Minibinder designs against Aneurinibacillus guanylate kinase

This site posed a problem of mixed chemistry. An exposed strand offered backbone hydrogen bonds, while the helix beside it carried hydrophobic side chains among acidic and basic ones. A binder had to cover the nonpolar surface without stranding the charges around it. The target was guanylate kinase from Aneurinibacillus, or possibly one domain of it, and the binder had 71 residues.

Target sequence: MKKIVCLVGESGSGKSTIAQLLKEQHGHTSIPSYTTRSPRHSEEKGHVFVSQKEFDAIRADLVAYTKFSGAEYGATRQQIEQHDIYIIDPAGIDGLAKHIGRENMTVIYIRVDTAERHRRMEADRGPEKAKERIIHDIGKFAGFDDYDIALNNRTRNDLERNVVLVHELIEFEKEQP

Starting binder: VRVVIEPDPSDDDLDIEIRLPGDPDDATVELYIVFFLRVARKLRRRGIDGGRLTVVIRFRDGRPIYILVEN

Predicted structure:
Amino acid sequence: MKKIVCLVGESGSGKSTIAQLLKEQHGHTSIPSYTTRSPRHSEEKGHVFVSQKEFDAIRADLVAYTKFSGAEYGATRQQIEQHDIYIIDPAGIDGLAKHIGRENMTVIYIRVDTAERHRRMEADRGPEKAKERIIHDIGKFAGFDDYDIALNNRTRNDLERNVVLVHELIEFEKEQP
Amino acid sequence: VRVVIEPDPSDDDLDIEIRLPGDPDDATVELYIVFFLRVARKLRRRGIDGGRLTVVIRFRDGRPIYILVEN
Repeated sequence: MKKIVCLVGESGSGKSTIAQLLKEQHGHTSIPSYTTRSPRHSEEKGHVFVSQKEFDAIRADLVAYTKFSGAEYGATRQQIEQHDIYIIDPAGIDGLAKHIGRENMTVIYIRVDTAERHRRMEADRGPEKAKERIIHDIGKFAGFDDYDIALNNRTRNDLERNVVLVHELIEFEKEQP
Repeated sequence: VRVVIEPDPSDDDLDIEIRLPGDPDDATVELYIVFFLRVARKLRRRGIDGGRLTVVIRFRDGRPIYILVEN
């Protein structure tokens, strides 16, 4: 049975960078979630943007679902089978496990200290938006301990190591009966 | 490779934490050691941290196992 690697981490943790490097260096792709949210710009990637009608048409196929700020997000069973990586919030882990079995998931928590995350987000979006995001993430990650592996991702060397490690883990899990 | 019981480094000092659901058994620990040696060898070939890794394996009950992979 193929396991899906779930990357979990607060904003600014580097989980999306790890996923992008896994794609570029090793061809491991991430699930592009379906969403009813409008794209922020015409070239936005990482999702399959659909109408409400289109989302309703795939609703029976969803193995993962969340609602955020009035928009729906989801991933299908076919997407789990076609991809190696799924970036997911803590709240989505139980729902996915009910559909595909927790034993078919490897949940990896990407850790960065709060000060470094704050610096990264301030540089990206300014101090007000960074503060709002940190507060939001406290709620989302309060009490979260449902992970199999935690990786420290403080530095550039940590990032490079973690890309190698996740790649090797994906291959190692394929080797297991 | 050195396997160490006690010390108790902070999570910020560890590269990798692994959580296992059951009691430790030698075969499972050996499998992880083989895996980390494979990772370290590839890190060394790519010039990443000289192939060094610091790992903790935690169990539901019992003491954690610390693994230090060194050059």

All structures and effects on binding were evaluated in silico, and none was measured. In the starting model, the binder's first strand paired with the target's Asp148 to Asn152, and its first helix lay against the target helix spanning Asn157 to Glu175. Each design was made from, and compared with, the best so far, called the parent. All swaps were in the binder.

Design 1. Ile16Val, Arg38Pro and Val39Glu together underperformed badly in silico. In the parent, strand residue Ile16 touched the target's Leu151 and Leu165. From the helix, Arg38 formed salt bridges with target Glu168 and Glu175, and Val39 rested on Leu165 and Glu168. The variant could not be placed reliably. Proline may have disrupted the helix, and Glu39 would have brought an acid near target Glu168, but no swap was tested alone.

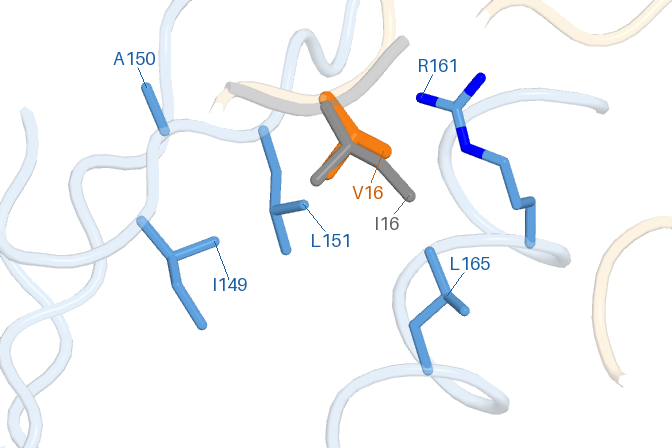
Ile16Val with the target's Leu151 and Leu165, showing the old side chain in gray, the new one in orange and target residues in blue. The close-ups each come from a single predicted structure, whose polar contacts are dashed; a bond that most other predictions lack is treated as absent in the text.

Design 2. Ile5Pro, Phe35Leu and Lys42Leu outperformed the parent in silico and were carried forward. Loop position 5 had no lasting target contact before or after. On the helix, Leu35 covered the same target residues as the phenylalanine had: Glu168, Leu169 and Phe172. Leu42 gave up the lysine's salt bridge to target Glu168, but still lay against that residue and also reached Val164. Binder Ile18 gained contact with target Ile149. Better nonpolar packing may have outweighed the lost charge pair, though the credit could not be divided.

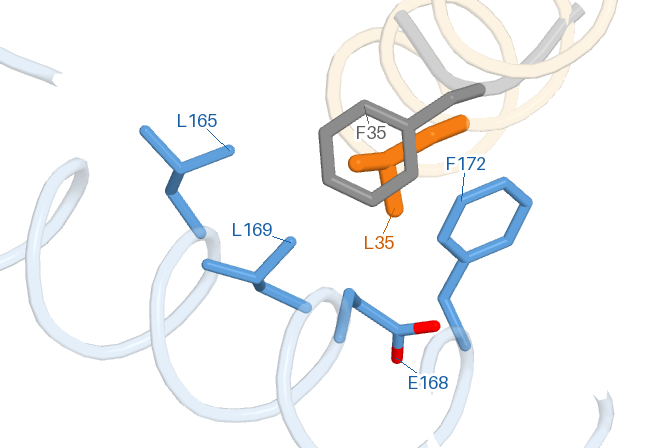
Phe35Leu with the target's Glu168, Leu169 and Phe172.

Design 3. Asp15Ala, Arg19Val and Arg46Leu were expected to hurt considerably. On the strand, Ala15 lost the salt bridge to target Arg161, along with an unfavorable closeness to Asp158. Val19 kept its backbone pairing with target Asp148 and its contact with Tyr147, but lost the arginine's salt bridge to Asp145 and hydrogen bonds to Asp145 and Tyr147. On the helix, Leu46 only grazed target Val164, where the arginine had packed. The lost polar contacts were a plausible cause.

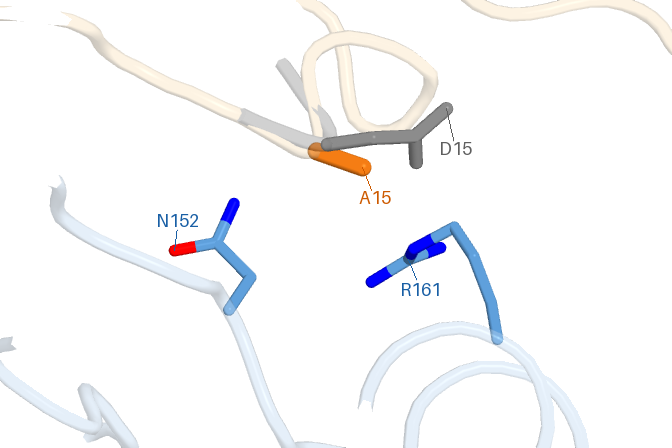
Asp15Ala with the target's Asn152 and Arg161.

Design 4. Asp15Lys alone was expected to help, and this design became the parent. Lys15 kept the strand pairing with target Asn152 and added a backbone hydrogen bond to it. It lost the salt bridge and packing with Arg161, but removed an acid from beside target Asp158. The preceding binder loop gained backbone hydrogen bonds, from Asp11 and Asp13 to target Arg154 and from Asp12 to Arg161. Relieved repulsion and a better seated loop may explain the gain. Alanine had also removed the acid, but its companion swaps could have masked any benefit.

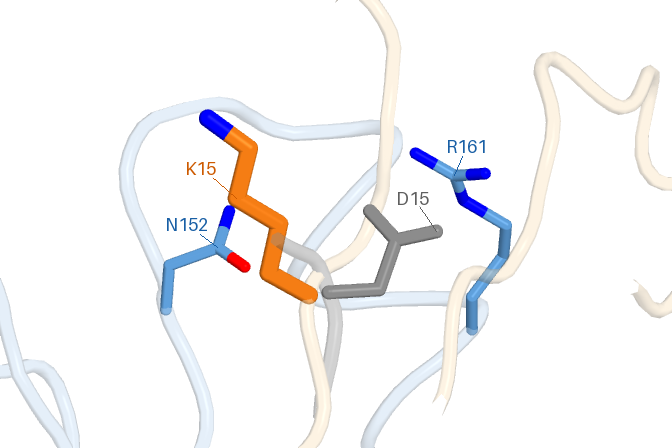
Asp15Lys with the target's Asn152 and Arg161.

Design 5. Glu17Leu underperformed by a wide margin in silico. From the middle of the strand, Glu17 had formed a salt bridge with target Arg111, a hydrogen bond with Tyr147 and backbone pairing with Ala150. Leucine merely rested on Tyr147, and the loop's newly gained hydrogen bonds disappeared too. The glutamate therefore seemed to help hold the strand in place.

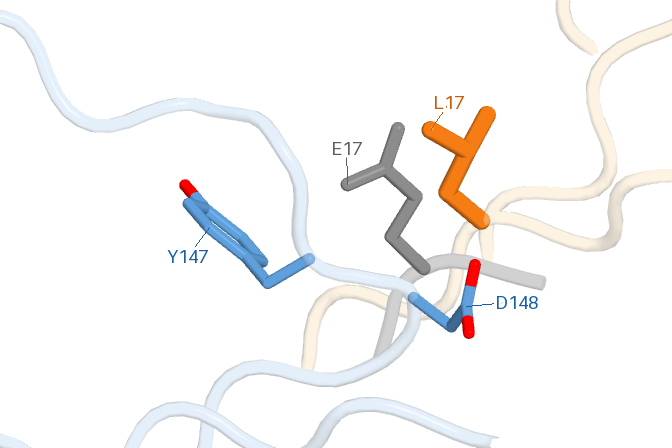
Glu17Leu with the target's Tyr147 and Asp148, the old binder overlaid on the new pose.

Design 6. Arg19Val, Leu35Phe and Arg38Ser were expected to hurt substantially. No dependable pose emerged. Valine could not supply Arg19's salt bridge to target Asp145, nor serine Arg38's to Glu168 and Glu175. Phenylalanine at 35 had been accommodated in the starting binder, so the missing arginines were the likelier cause.

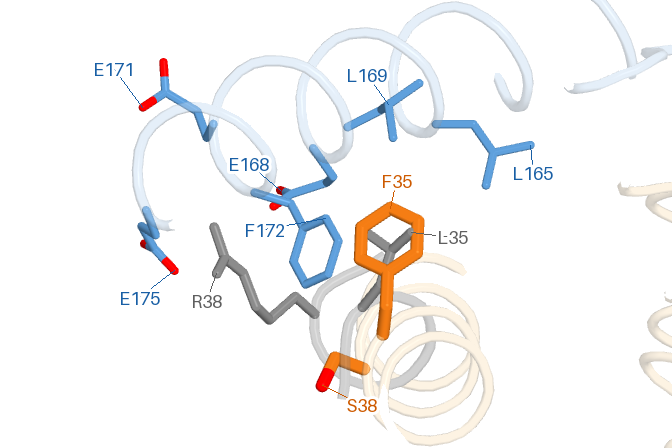
Leu35Phe and Arg38Ser with the target's Glu168, Leu169, Phe172 and Glu175.

Design 7. With Ile16Leu, Glu17Leu and Arg19Val, the binder heavily underperformed in silico. Its position on the target was uncertain. The swaps reshaped the side chain facing target Leu151 and Leu165 and removed the charged partners of Arg111 and Asp145. Glu17Leu had been damaging alone, so the result said little about Leu16.

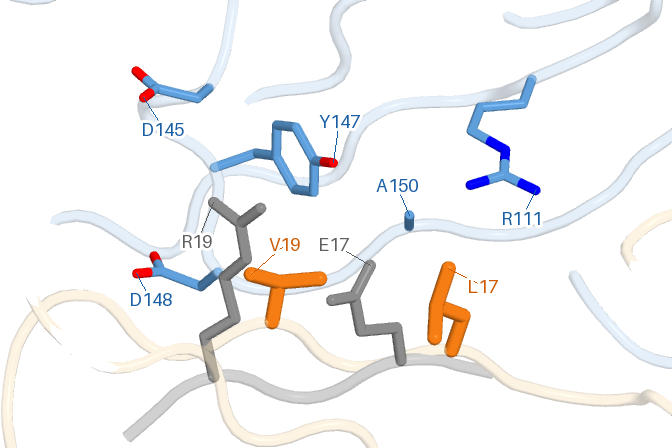
Glu17Leu and Arg19Val with the target's Arg111, Asp145 and Tyr147.

Design 8. Asp12Gly, Ile16Tyr and Arg19Tyr markedly underperformed the parent in silico. Gly12 lost the backbone hydrogen bond to target Arg161, and its loop neighbors let go of Arg154. Tyr16 still touched target Leu151 and Leu165 and added a hydrogen bond to Asn162. Tyr19 lay against target Tyr147 and Asp148 and kept the strand pairing, but lacked the arginine's side-chain polar contacts. Aromatic packing apparently did not make up for the combined losses.

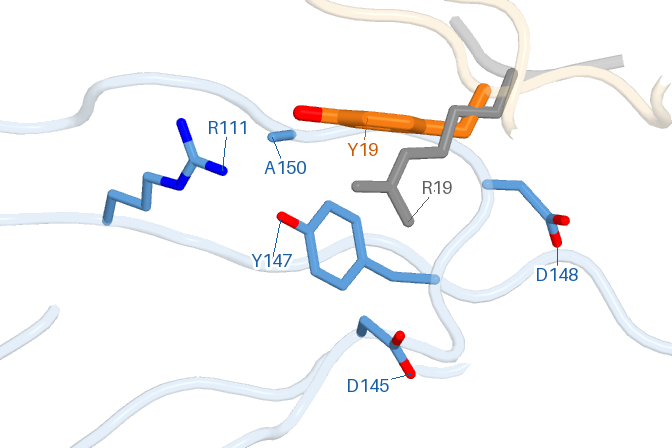
Arg19Tyr with the target's Asp145, Tyr147 and Asp148.

Design 9. Phe36Tyr was expected to hurt greatly. In the parent, this helix residue packed against target Leu165, whereas the variant had no trustworthy pose. Tyrosine added only a hydroxyl, which may have been too bulky or too polar for a snug nonpolar space.

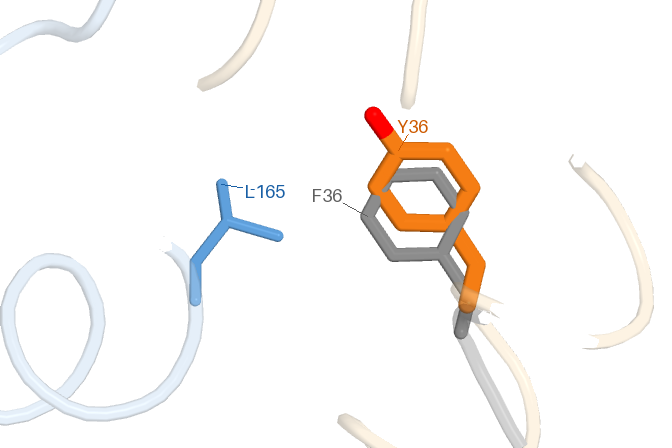
Phe36Tyr with the target's Leu165.

Design 10. Leu35Met, Phe36Trp and Ile48Ala underperformed severely in silico. The binder could not be located with confidence. Two swaps altered the helix face covering target Leu165, Leu169 and Phe172, and the third shortened a loop residue that had touched Glu160. Tryptophan, like tyrosine, might have crowded position 36, but its effect was not isolated.

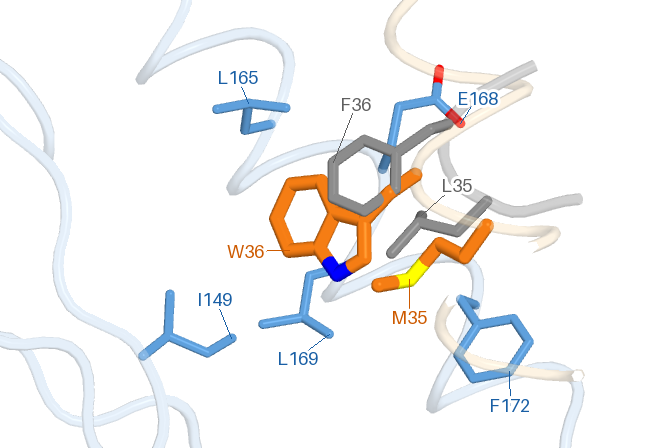
Leu35Met and Phe36Trp with the target's Leu165, Leu169 and Phe172.

Design 11. Asp12Asn, Arg19Glu and Leu53Ala were together expected to hurt a great deal. The predicted pose was unreliable. In the parent, Asp12 met target Arg161 through its backbone, and Leu53, on the second strand, only brushed that residue. The clearest suspect was Glu19, which would have faced the target's acidic Asp145 and Asp148 with a like charge.

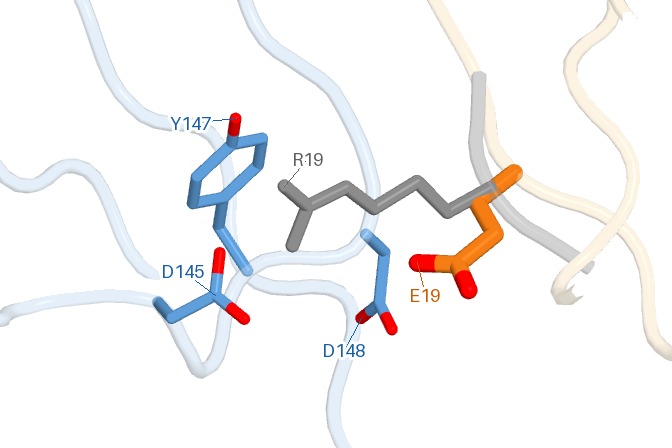
Arg19Glu with the target's Asp145, Tyr147 and Asp148, the variant overlaid on the parent's pose.

Design 12. Tyr32Ser fell far short of the parent in silico. Tyr32, on the helix, had no persistent target contact, yet the variant lacked a credible pose. The interface contacts did not explain this. The ring may have supported the binder's own fold.

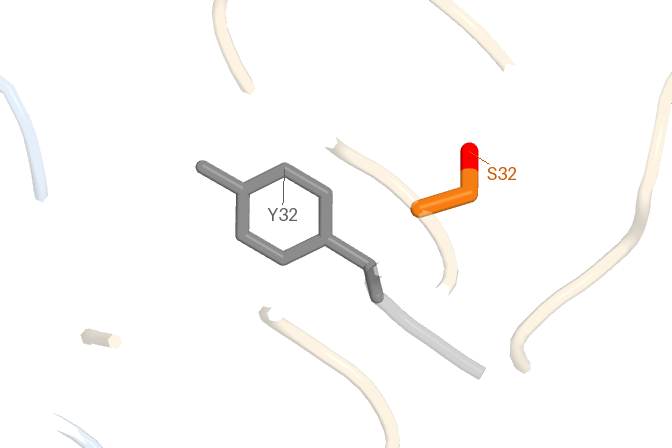
Tyr32Ser overlaid on the parent's pose, with no target residue near enough to draw.

Design 13. Arg19Gln, Arg38Glu and Ile48Leu were expected to hurt sharply. No clear placement was found. Glutamine could donate hydrogen bonds but offered no charge to target Asp145, while Glu38 would have repelled Glu168 and Glu175. Leu48 was a milder change beside target Glu160, although the three effects could not be separated.

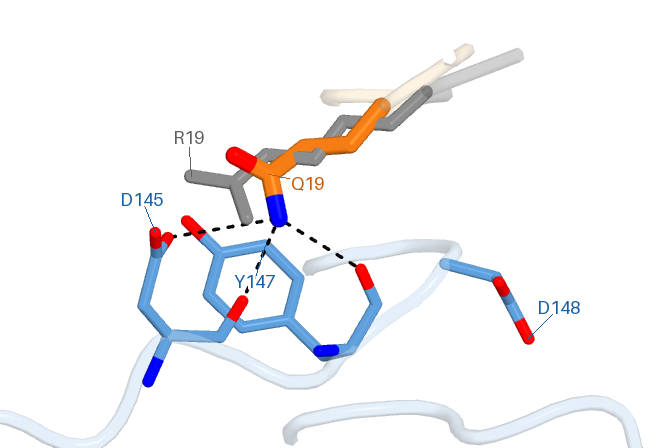
Arg19Gln with the target's Asp145, Tyr147 and Asp148.

Design 14. Arg19Val on its own strongly underperformed in silico. Valine kept the backbone pairing with target Asp148 and packed against Tyr147 and Asp148, but lost the salt bridge to Asp145 and the hydrogen bonds to Asp145 and Tyr147. Farther away, binder Leu14 lost contact with target Asn152 and Asn162. This suggested that the arginine's charged tip anchored the strand, consistent with the poor results of designs carrying tyrosine, glutamate or glutamine there. It could also have accounted for much of the loss in designs 3, 6 and 7.

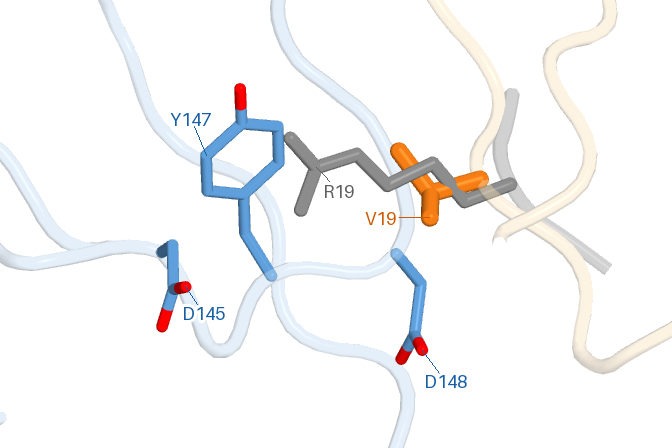
Arg19Val with the target's Asp145, Tyr147 and Asp148.

Design 15. Asp12Glu, Glu17Asp and Leu42Phe were expected to hurt badly. The model gave no convincing pose. Both acidic swaps preserved charge, but the shorter Asp17 may not have reached target Arg111 and Tyr147. Phe42 might also have fitted poorly against target Val164 and Glu168, and any effect of lengthening loop residue 12 was unresolved.

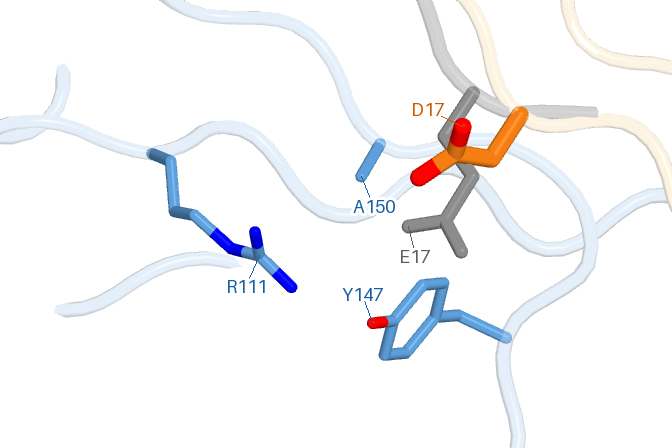
Glu17Asp with the target's Arg111, Tyr147 and Ala150.

The best overall was design 4, carrying Ile5Pro, Asp15Lys, Phe35Leu and Lys42Leu. It far outperformed the starting binder in silico, and its interface was predicted with confidence.

Final binder: VRVVPEPDPSDDDLKIEIRLPGDPDDATVELYIVLFLRVARLLRRRGIDGGRLTVVIRFRDGRPIYILVEN

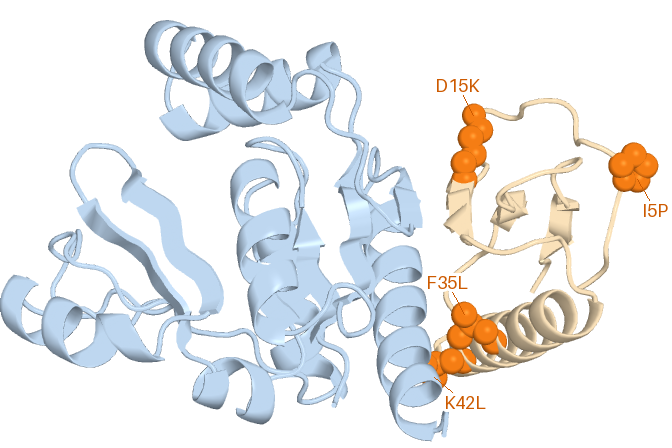
The final complex, with the target in pale blue, the binder in pale orange and side chains that differ from the start as orange spheres.

For this target, the predictions favored a binder strand paired with Asp148, Ala150 and Asn152 and secured by complementary charges. Single swaps supported Glu17 facing target Arg111 and Tyr147, and Arg19 facing Asp145 and Tyr147. Nonpolar replacements at either position were predicted to hurt greatly. At 15, near target Asp158, lysine was preferred to aspartate.

Against the target helix, the predictions favored a fitted nonpolar surface, with binder Ile16, Phe36 and Val39 on Leu165, Leu35 on Leu169 and Phe172, and Leu42 on Val164. Binder Arg38 met Glu168 and Glu175 at its edge. Of these, only Phe36 was tested alone, so the other preferences were less certain. The predictions argued against enlarging Phe36, placing acids opposite the target's acidic patches, and replacing Tyr32 with a small polar residue merely because it lacked a steady target contact.